Nanobody substitutions against a bacterial addiction module antidote protein

The surface our nanobody covers on its target, a bacterial addiction module antidote protein, is part loop and part helix. A loop near the N terminus offers phenylalanine rings, and the helices that follow present hydrophobic side chains interspersed with charged ones, most of them acidic.

Here is the target: MSRPETFHRFDVTEHLTTEADMAVYLEACLEEGDPKLIAAALGDIARARGMTQIARDAGIGRESLYRALSTEGNPEFATIMKVVRALGFKLSVMGTSDTLDTLDKRSA

And here is the starting nanobody: QLQLVESGGGLVQAGGSLRLSCTASGSSPFMGWFRQGPGKEREFVAYILRARGRTYYADSVKGRFTISRDNAKNTLYLQMNSLKSEDTAVYYCAAYDILAREYSVWGKGTRVTVSS

Predicted complex (target, then binder):
Amino acid sequence: MSRPETFHRFDVTEHLTTEADMAVYLEACLEEGDPKLIAAALGDIARARGMTQIARDAGIGRESLYRALSTEGNPEFATIMKVVRALGFKLSVMGTSDTLDTLDKRSA
Amino acid sequence: QLQLVESGGGLVQAGGSLRLSCTASGSSPFMGWFRQGPGKEREFVAYILRARGRTYYADSVKGRFTISRDNAKNTLYLQMNSLKSEDTAVYYCAAYDILAREYSVWGKGTRVTVSS
């Protein structure tokens, strides 16, 4: 799967080889909060894992999933959650980084 | 518009160390370093994700170079140790555009020369 380190085109999916790498990539896009970035990132991860497999696990038609996770897609949140679960991820919520100490105190 | 400015390049002896900096005018979740040696194509060096500081390196620099970022200062670093003459290049900071699936913002570059 690896390509030589020559510069023709960098493809981020070459570095999406482990579940941890995929999760961190999605997390970076979630921090931006842009729905288009989130959908595109899920599409990149689904392609790295295998679109047919992810569609089957999510209970979504392969073509519908491809379209939903394209840069032009606007998937419903239910669709997003089906994909997240099919990828083996959970979504969780935390406050901004400026409030991490405060959140710790509240949860203690 | 995001702008990137590299600094820290210079002349250094083989075996020496140098730290490059890249100051960004804003934040990007996916940034990296590239380099172009004399008569060579531009090649990937390292990248870092803003989330959790996940890093990746080209094989030629693993164990010698360390990429890092200071999110509060919007600054990307490349610590280069055990430098070799093959590391002589112009080093570029770049920001990846997830939607375009390419590095779309580049700095002007900073020159590193490693002498024997």

However plausible they look, all the structures and binding effects we discuss are computed predictions, with no measurement behind them. Numbering runs sequentially along each chain, without an antibody scheme. Each step makes one substitution in the parent sequence, meaning the best binder design up to that point.

Step 1. We begin with F30I, at a binder phenylalanine that lies against target F10, V12 and Y25. Versus the starting sequence, the variant is predicted to be the stronger binder, and it becomes the parent sequence. Isoleucine keeps target V12 and Y25 but gives up F10. Among other adjustments, binder Y47 trades target F10 for V12, and binder Y96 gains a hydrogen bond to target D11. A smaller hydrophobic side chain may let its neighbours settle more closely.

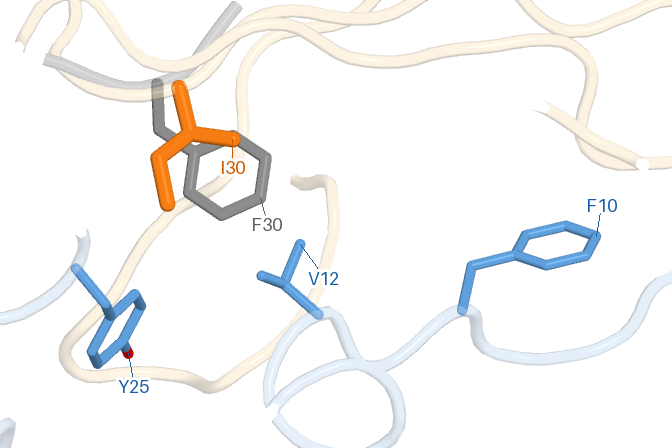
F30I is shown with the old side chain in gray, the new one in orange, and target F10, V12 and Y25 in blue. Only one of the repeated predictions is pictured each time, with dashes for its possible hydrogen bonds; the text follows the consensus of the predictions, so the two can differ.

Step 2. I30E puts a carboxylate where that isoleucine touches target V12 and Y25. Predicted affinity falls sharply relative to the parent sequence, so isoleucine stays. The complex cannot be modelled reliably, which leaves no new contacts to inspect. The likely cost is stripping water from a charge in largely nonpolar surroundings.

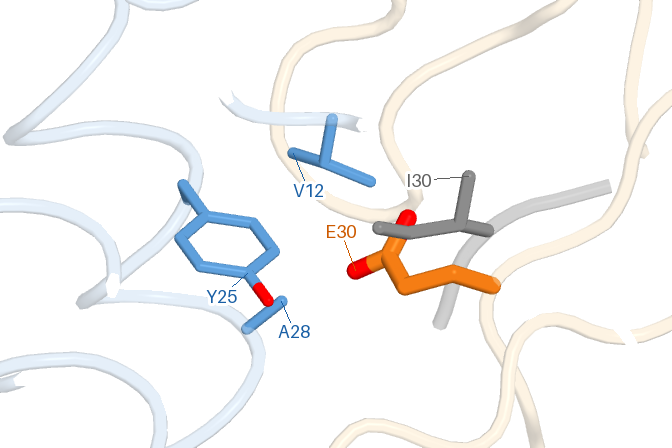
I30E is shown beside target V12, Y25 and A28.

Step 3. P29Q replaces a binder proline that rests on target A28 and E32. Grafting it onto the parent sequence is predicted to loosen the grip greatly, and we keep proline. No dependable bound arrangement emerges. Proline is compact and restricts the backbone, and a longer, flexible glutamine may spoil either the fit or the shape of the binder's loop.

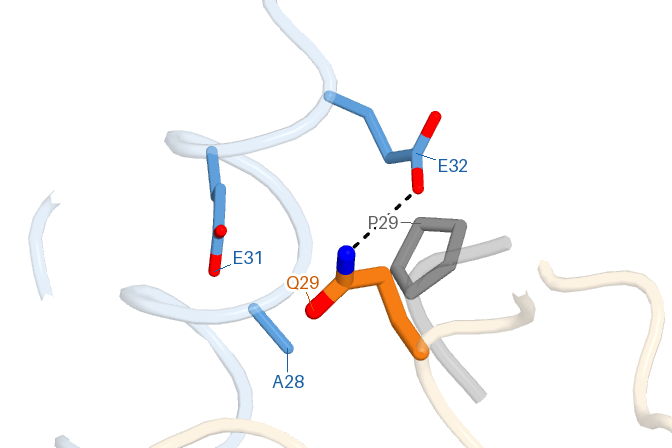
P29Q appears with target A28, E31 and E32.

Step 4. L99H changes a binder leucine that, in the starting model, touches target K36 and L37. Versus the parent sequence, this variant is expected to be a far weaker binder, and it is set aside. Its placement on the target is uncertain. Perhaps a flat, polar imidazole cannot reproduce the aliphatic packing of leucine against leucine.

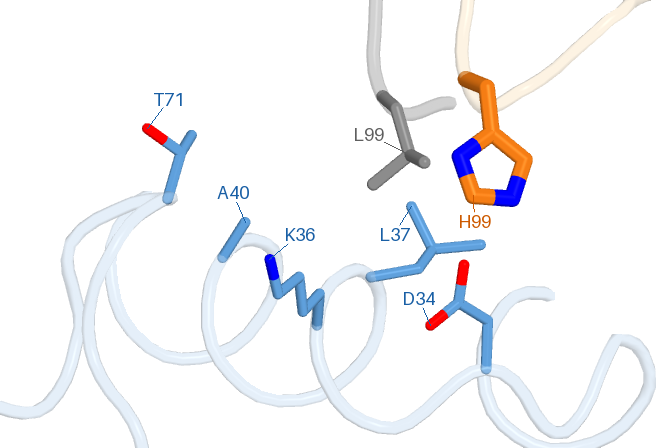
L99H is drawn with target residues including K36, L37 and A40.

Step 5. Next door, I98Y puts an aromatic ring where the binder's isoleucine meets target C29 and L37. Computed affinity drops steeply, so the parent sequence is unchanged. There is no trustworthy structure to read, but a reasonable inference is that tyrosine is too bulky for the space against these helical residues.

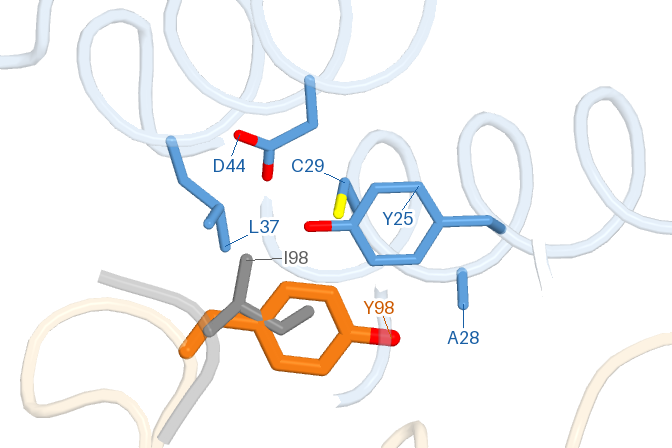
I98Y is shown among target Y25, A28, C29, L37 and D44.

Step 6. Y96M replaces a binder tyrosine that lies against target D11 and V12, hydrogen bonding to the former and to the backbone of the latter. Introducing it greatly weakens the modelled grip of the parent sequence, and tyrosine is retained. The variant finds no convincing binding geometry. Methionine has neither the ring nor the hydroxyl, so both shape and polar anchoring may suffer.

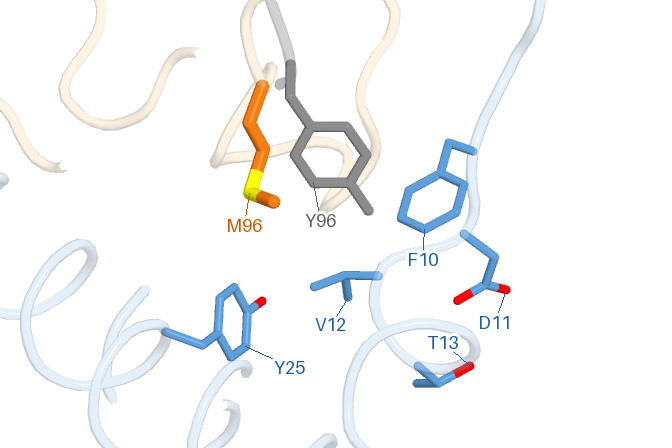
Y96M appears alongside target F10, D11, V12, T13 and Y25.

Step 7. R52Y changes a binder arginine that touches target V24 and E27 and forms a salt bridge with that glutamate. Against the parent sequence, the variant is predicted to be the weaker binder, and it is not kept. Tyrosine still leans on target E27, but the salt bridge and the V24 contact are gone. Packing alone apparently does not replace a positive charge facing this acid.

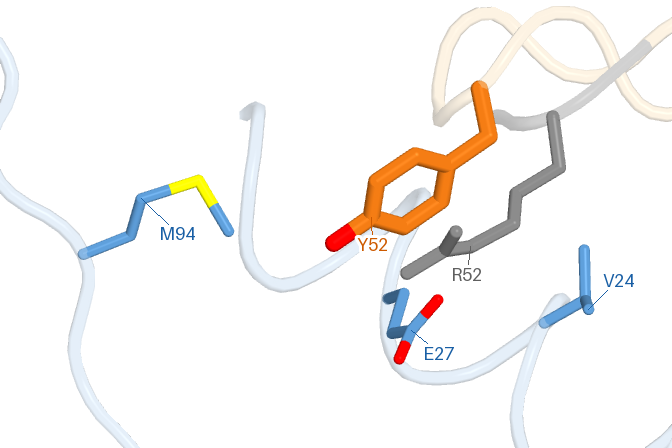
R52Y is drawn with target V24, E27 and M94.

Step 8. P29E returns to the binder proline on target A28 and E32, this time with an acid. Relative to the parent sequence, predicted affinity falls a long way, and proline remains. The model cannot place this variant with confidence. Besides giving up proline's shape, glutamate could be repelled by target E31 and E32.

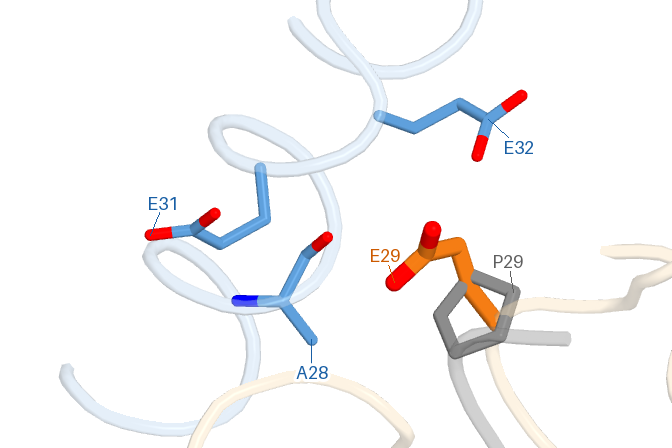
P29E is shown next to target A28, E31 and E32.

Step 9. R101Y removes a positive charge from the binder that sits close to another, on target R47. Adding it to the parent sequence is expected to loosen its hold severely, so arginine stays. No reliable complex is available, and easing that repulsion cannot explain the result. In the starting model the arginine also pairs with target D44, an interaction whose loss may matter more.

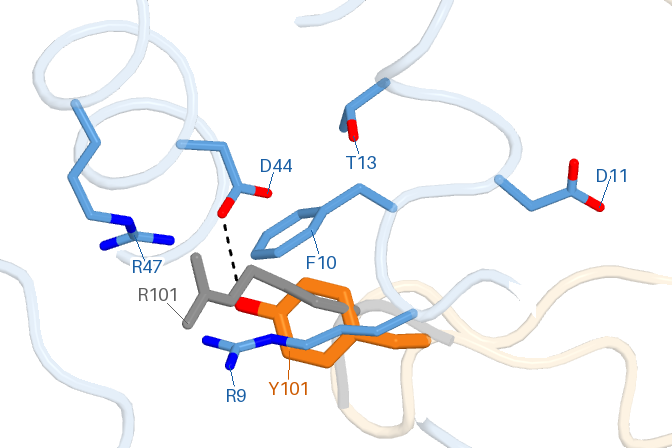
R101Y appears with target residues including R9, D11, D44 and R47.

Step 10. E102Q neutralizes a binder glutamate lying against target R9. Versus the parent sequence, the variant is predicted to bind about equally well, and we continue with glutamate. Glutamine makes the same contact. Since the two side chains have similar shapes, the charge itself seems to contribute little here.

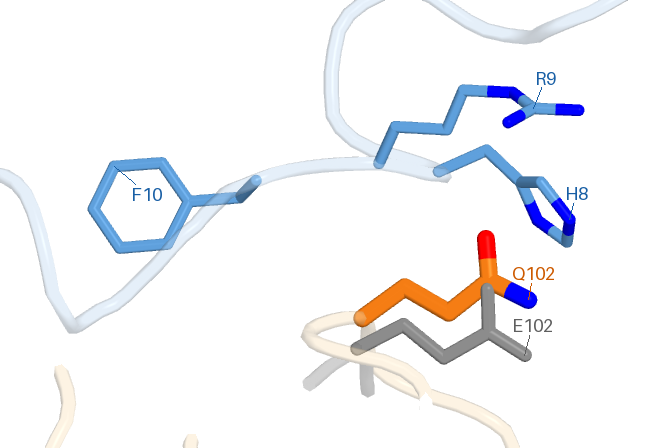
E102Q is drawn beside target H8, R9 and F10.

Step 11. I98V takes one carbon off the binder isoleucine that touches target C29 and L37. Predicted affinity rises, and the substitution joins F30I in the parent sequence. Valine keeps both partners. Elsewhere, binder S27 gains a hydrogen bond to target E32, while binder L49 and R50 pick up packing against target A28 and E31, respectively. Together with the tyrosine result, this suggests a tight space where less bulk lets the binder sit closer to the helix.

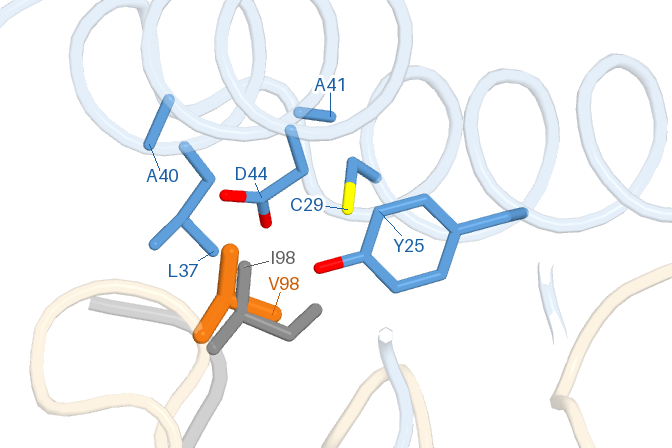
I98V is shown with target residues including Y25, C29, L37 and A40.

Step 12. Y96F removes just the hydroxyl from the binder tyrosine that touches target V12 and hydrogen bonds to its backbone and to target D11. Grafted onto the parent sequence, it loosens the predicted grip and is dropped. The ring still contacts target V12, but those hydrogen bonds vanish, as does the one from binder Y56 to target D21. The penalty is milder than with methionine, suggesting that ring and hydroxyl both contribute.

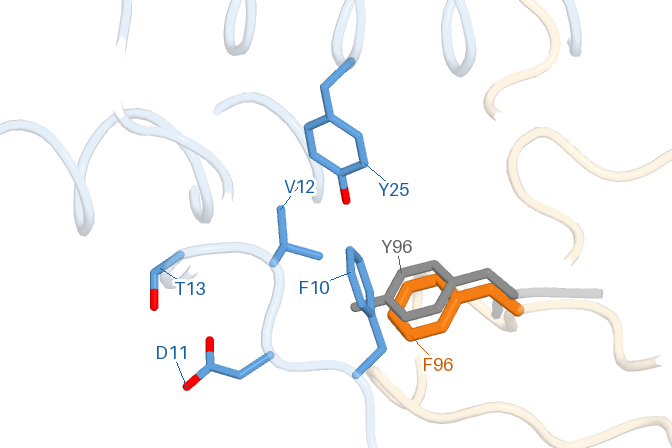
Y96F is pictured with target F10, D11, V12, T13 and Y25.

Step 13. P29H tries an imidazole in place of the binder proline against target A28 and E32. Compared with the parent sequence, this is computed to be a much weaker binder, so proline stays. Histidine does make contacts, touching target E31 and E32 and hydrogen bonding to E32 and the A28 backbone. But binder S27 and Y47 lose their hydrogen bonds to target E32 and H15, and binder I30 leaves target V12. As with glutamine and glutamate, a larger, less constrained residue seems to upset the surrounding fit.

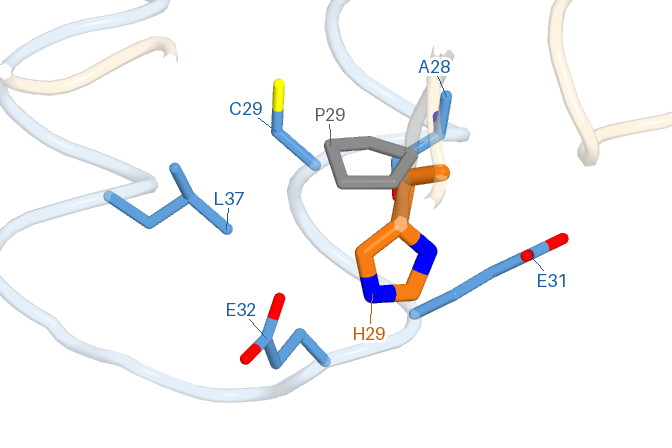
P29H appears among target A28, C29, E31, E32 and L37.

Step 14. R101S shortens the binder arginine, which in the current model forms a salt bridge with target D44 while lying near target R47. Expected affinity falls relative to the parent sequence, and we keep arginine. Serine hardly reaches either residue, and binder Y96 loses its hydrogen bond to the target V12 backbone. With both neutral replacements faring worse, arginine's reach and charge probably outweigh the nearby repulsion.

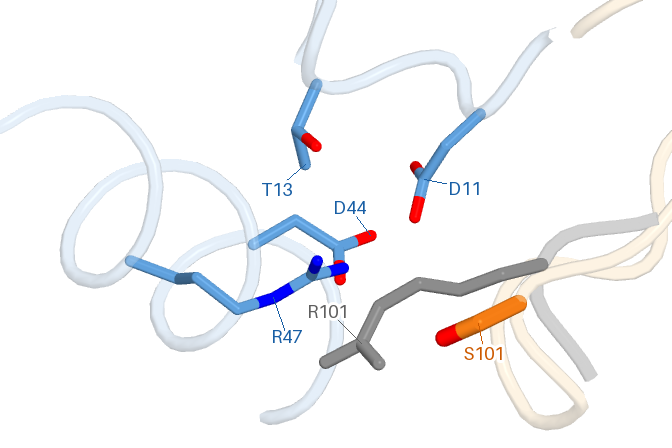
R101S is drawn with target D11, T13, D44 and R47.

Step 15. Y103F removes the hydroxyl from a binder tyrosine resting on target F10 and V12. The substitution is predicted to improve the grip, and it is carried into the parent sequence. Phenylalanine keeps both contacts, and binder Y47 regains target F10. Unlike the hydroxyl at binder position 96, this one makes no hydrogen bond to the target, so a fully nonpolar ring may suit the patch better.

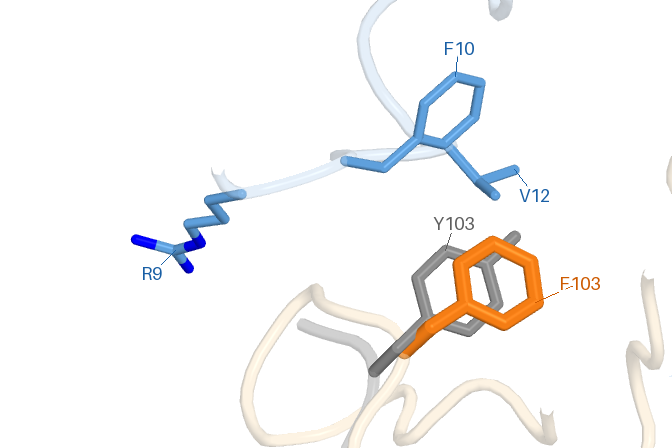
Y103F is shown beside target R9, F10 and V12.

Step 16. Y56A cuts back to a methyl group the binder tyrosine that lies against target H15. Versus the parent sequence, the variant is predicted to bind far more weakly, and it is set aside. Alanine only grazes the histidine. Some contacts form elsewhere, but binder I30 and Y47 lose target V12, and binder Y96 loses its hydrogen bond to target D11. The ring may therefore help position a wider stretch of the interface.

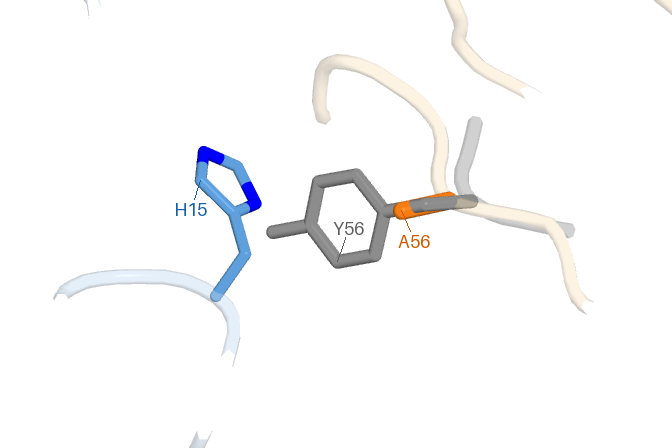
Y56A is pictured with target H15.

Step 17. R52T puts a short, neutral side chain in place of the binder arginine that touches target V24 and pairs with target E27. Modelled affinity falls far below that of the parent sequence, so arginine remains. Threonine keeps only the V24 contact, and the binder shifts on the target, with its P29 losing target E32 and its I30 losing target V12. Tyrosine at least reaches target E27, so losing both charge and reach may explain the larger penalty here.

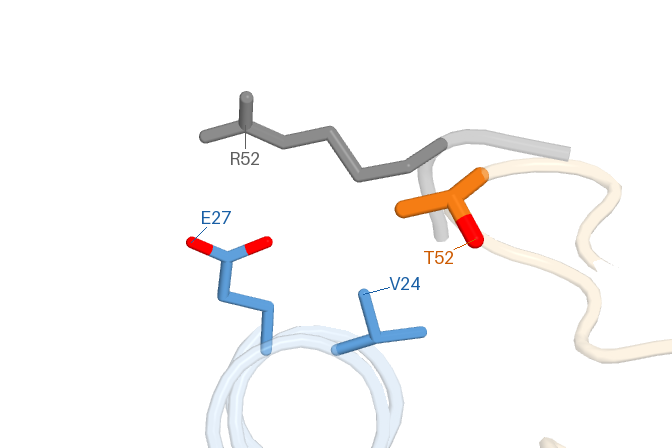
R52T appears next to target V24 and E27.

Step 18. Y47R replaces a binder tyrosine that spans target F10, V12 and H15 and hydrogen bonds to the histidine. Placing it in the parent sequence greatly loosens the computed grip, and tyrosine is kept. Arginine forms a salt bridge with target D21 and a hydrogen bond to the target H15 backbone, but gives up the ring's packing. The new polar contacts apparently cannot pay for uncovering that hydrophobic patch.

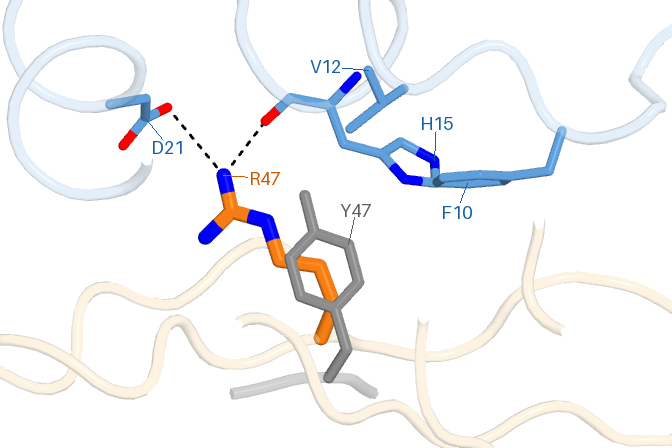
Y47R is drawn with target F10, V12, H15 and D21.

Step 19. Y56D puts a short acid where the binder's tyrosine meets target H15. Against the parent sequence, the variant is expected to be a far weaker binder, and it is not adopted. Aspartate scarcely contacts the histidine, and binder I30 and Y47 again lose target V12. The resemblance to alanine points to the missing ring as the likely cause, more than to the added charge.

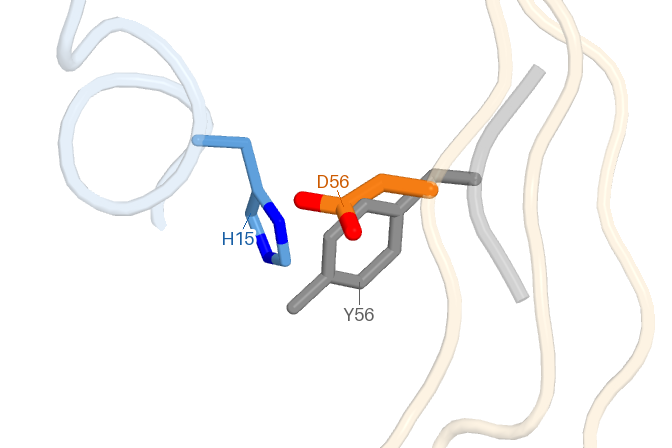
Y56D is shown beside target H15.

The best design overall is the one from step 15, which carries F30I, I98V and Y103F and is predicted to bind far better than the starting nanobody, through a confidently modelled interface. Here is its sequence: QLQLVESGGGLVQAGGSLRLSCTASGSSPIMGWFRQGPGKEREFVAYILRARGRTYYADSVKGRFTISRDNAKNTLYLQMNSLKSEDTAVYYCAAYDVLAREFSVWGKGTRVTVSS

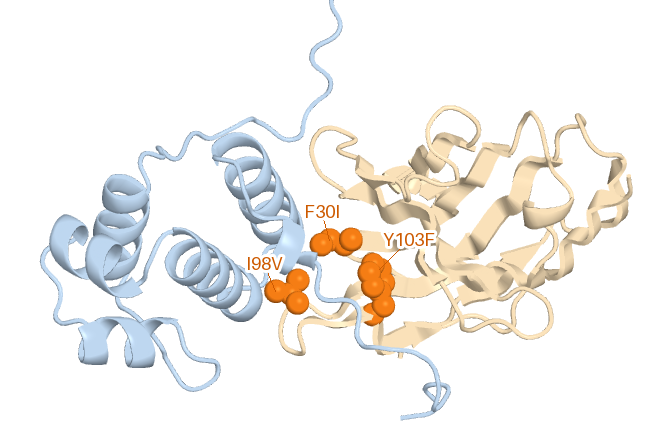
The whole final complex is shown with the target in pale blue, the binder in pale orange, and the side chains from F30I, I98V and Y103F as orange spheres.

So what does this target want from a binder? The predictions favor closely fitted nonpolar side chains over its hydrophobic surface: isoleucine at binder position 30 against target V12 and Y25, valine at 98 against target C29 and L37, leucine at 99 against target L37, and phenylalanine at 103 against target F10 and V12. They favor a compact proline at binder position 29, against the helix. They also favor the binder's tyrosines at 47 and 56, around target H15, and at 96, where the hydroxyl has partners in target D11 and the V12 backbone.

Opposite the target's acids, the predictions favor long, positive side chains, with binder R52 facing target E27 and binder R101 facing target D44. Binder R50 and R54 form modelled salt bridges too, though no step tests them, and binder position 102 accepts either glutamate or glutamine.

In the binder, the predictions argue against a charge at 30, a polar ring at 99, extra bulk at 29 or 98, neutral residues at 52 or 101, and the loss of a ring at 47, 56 or 96. New polar contacts do not appear to compensate when the surrounding packing suffers. What the predictions favor is a modest trim that keeps a side chain hydrophobic and preserves the hydrogen bonds and salt bridges around it.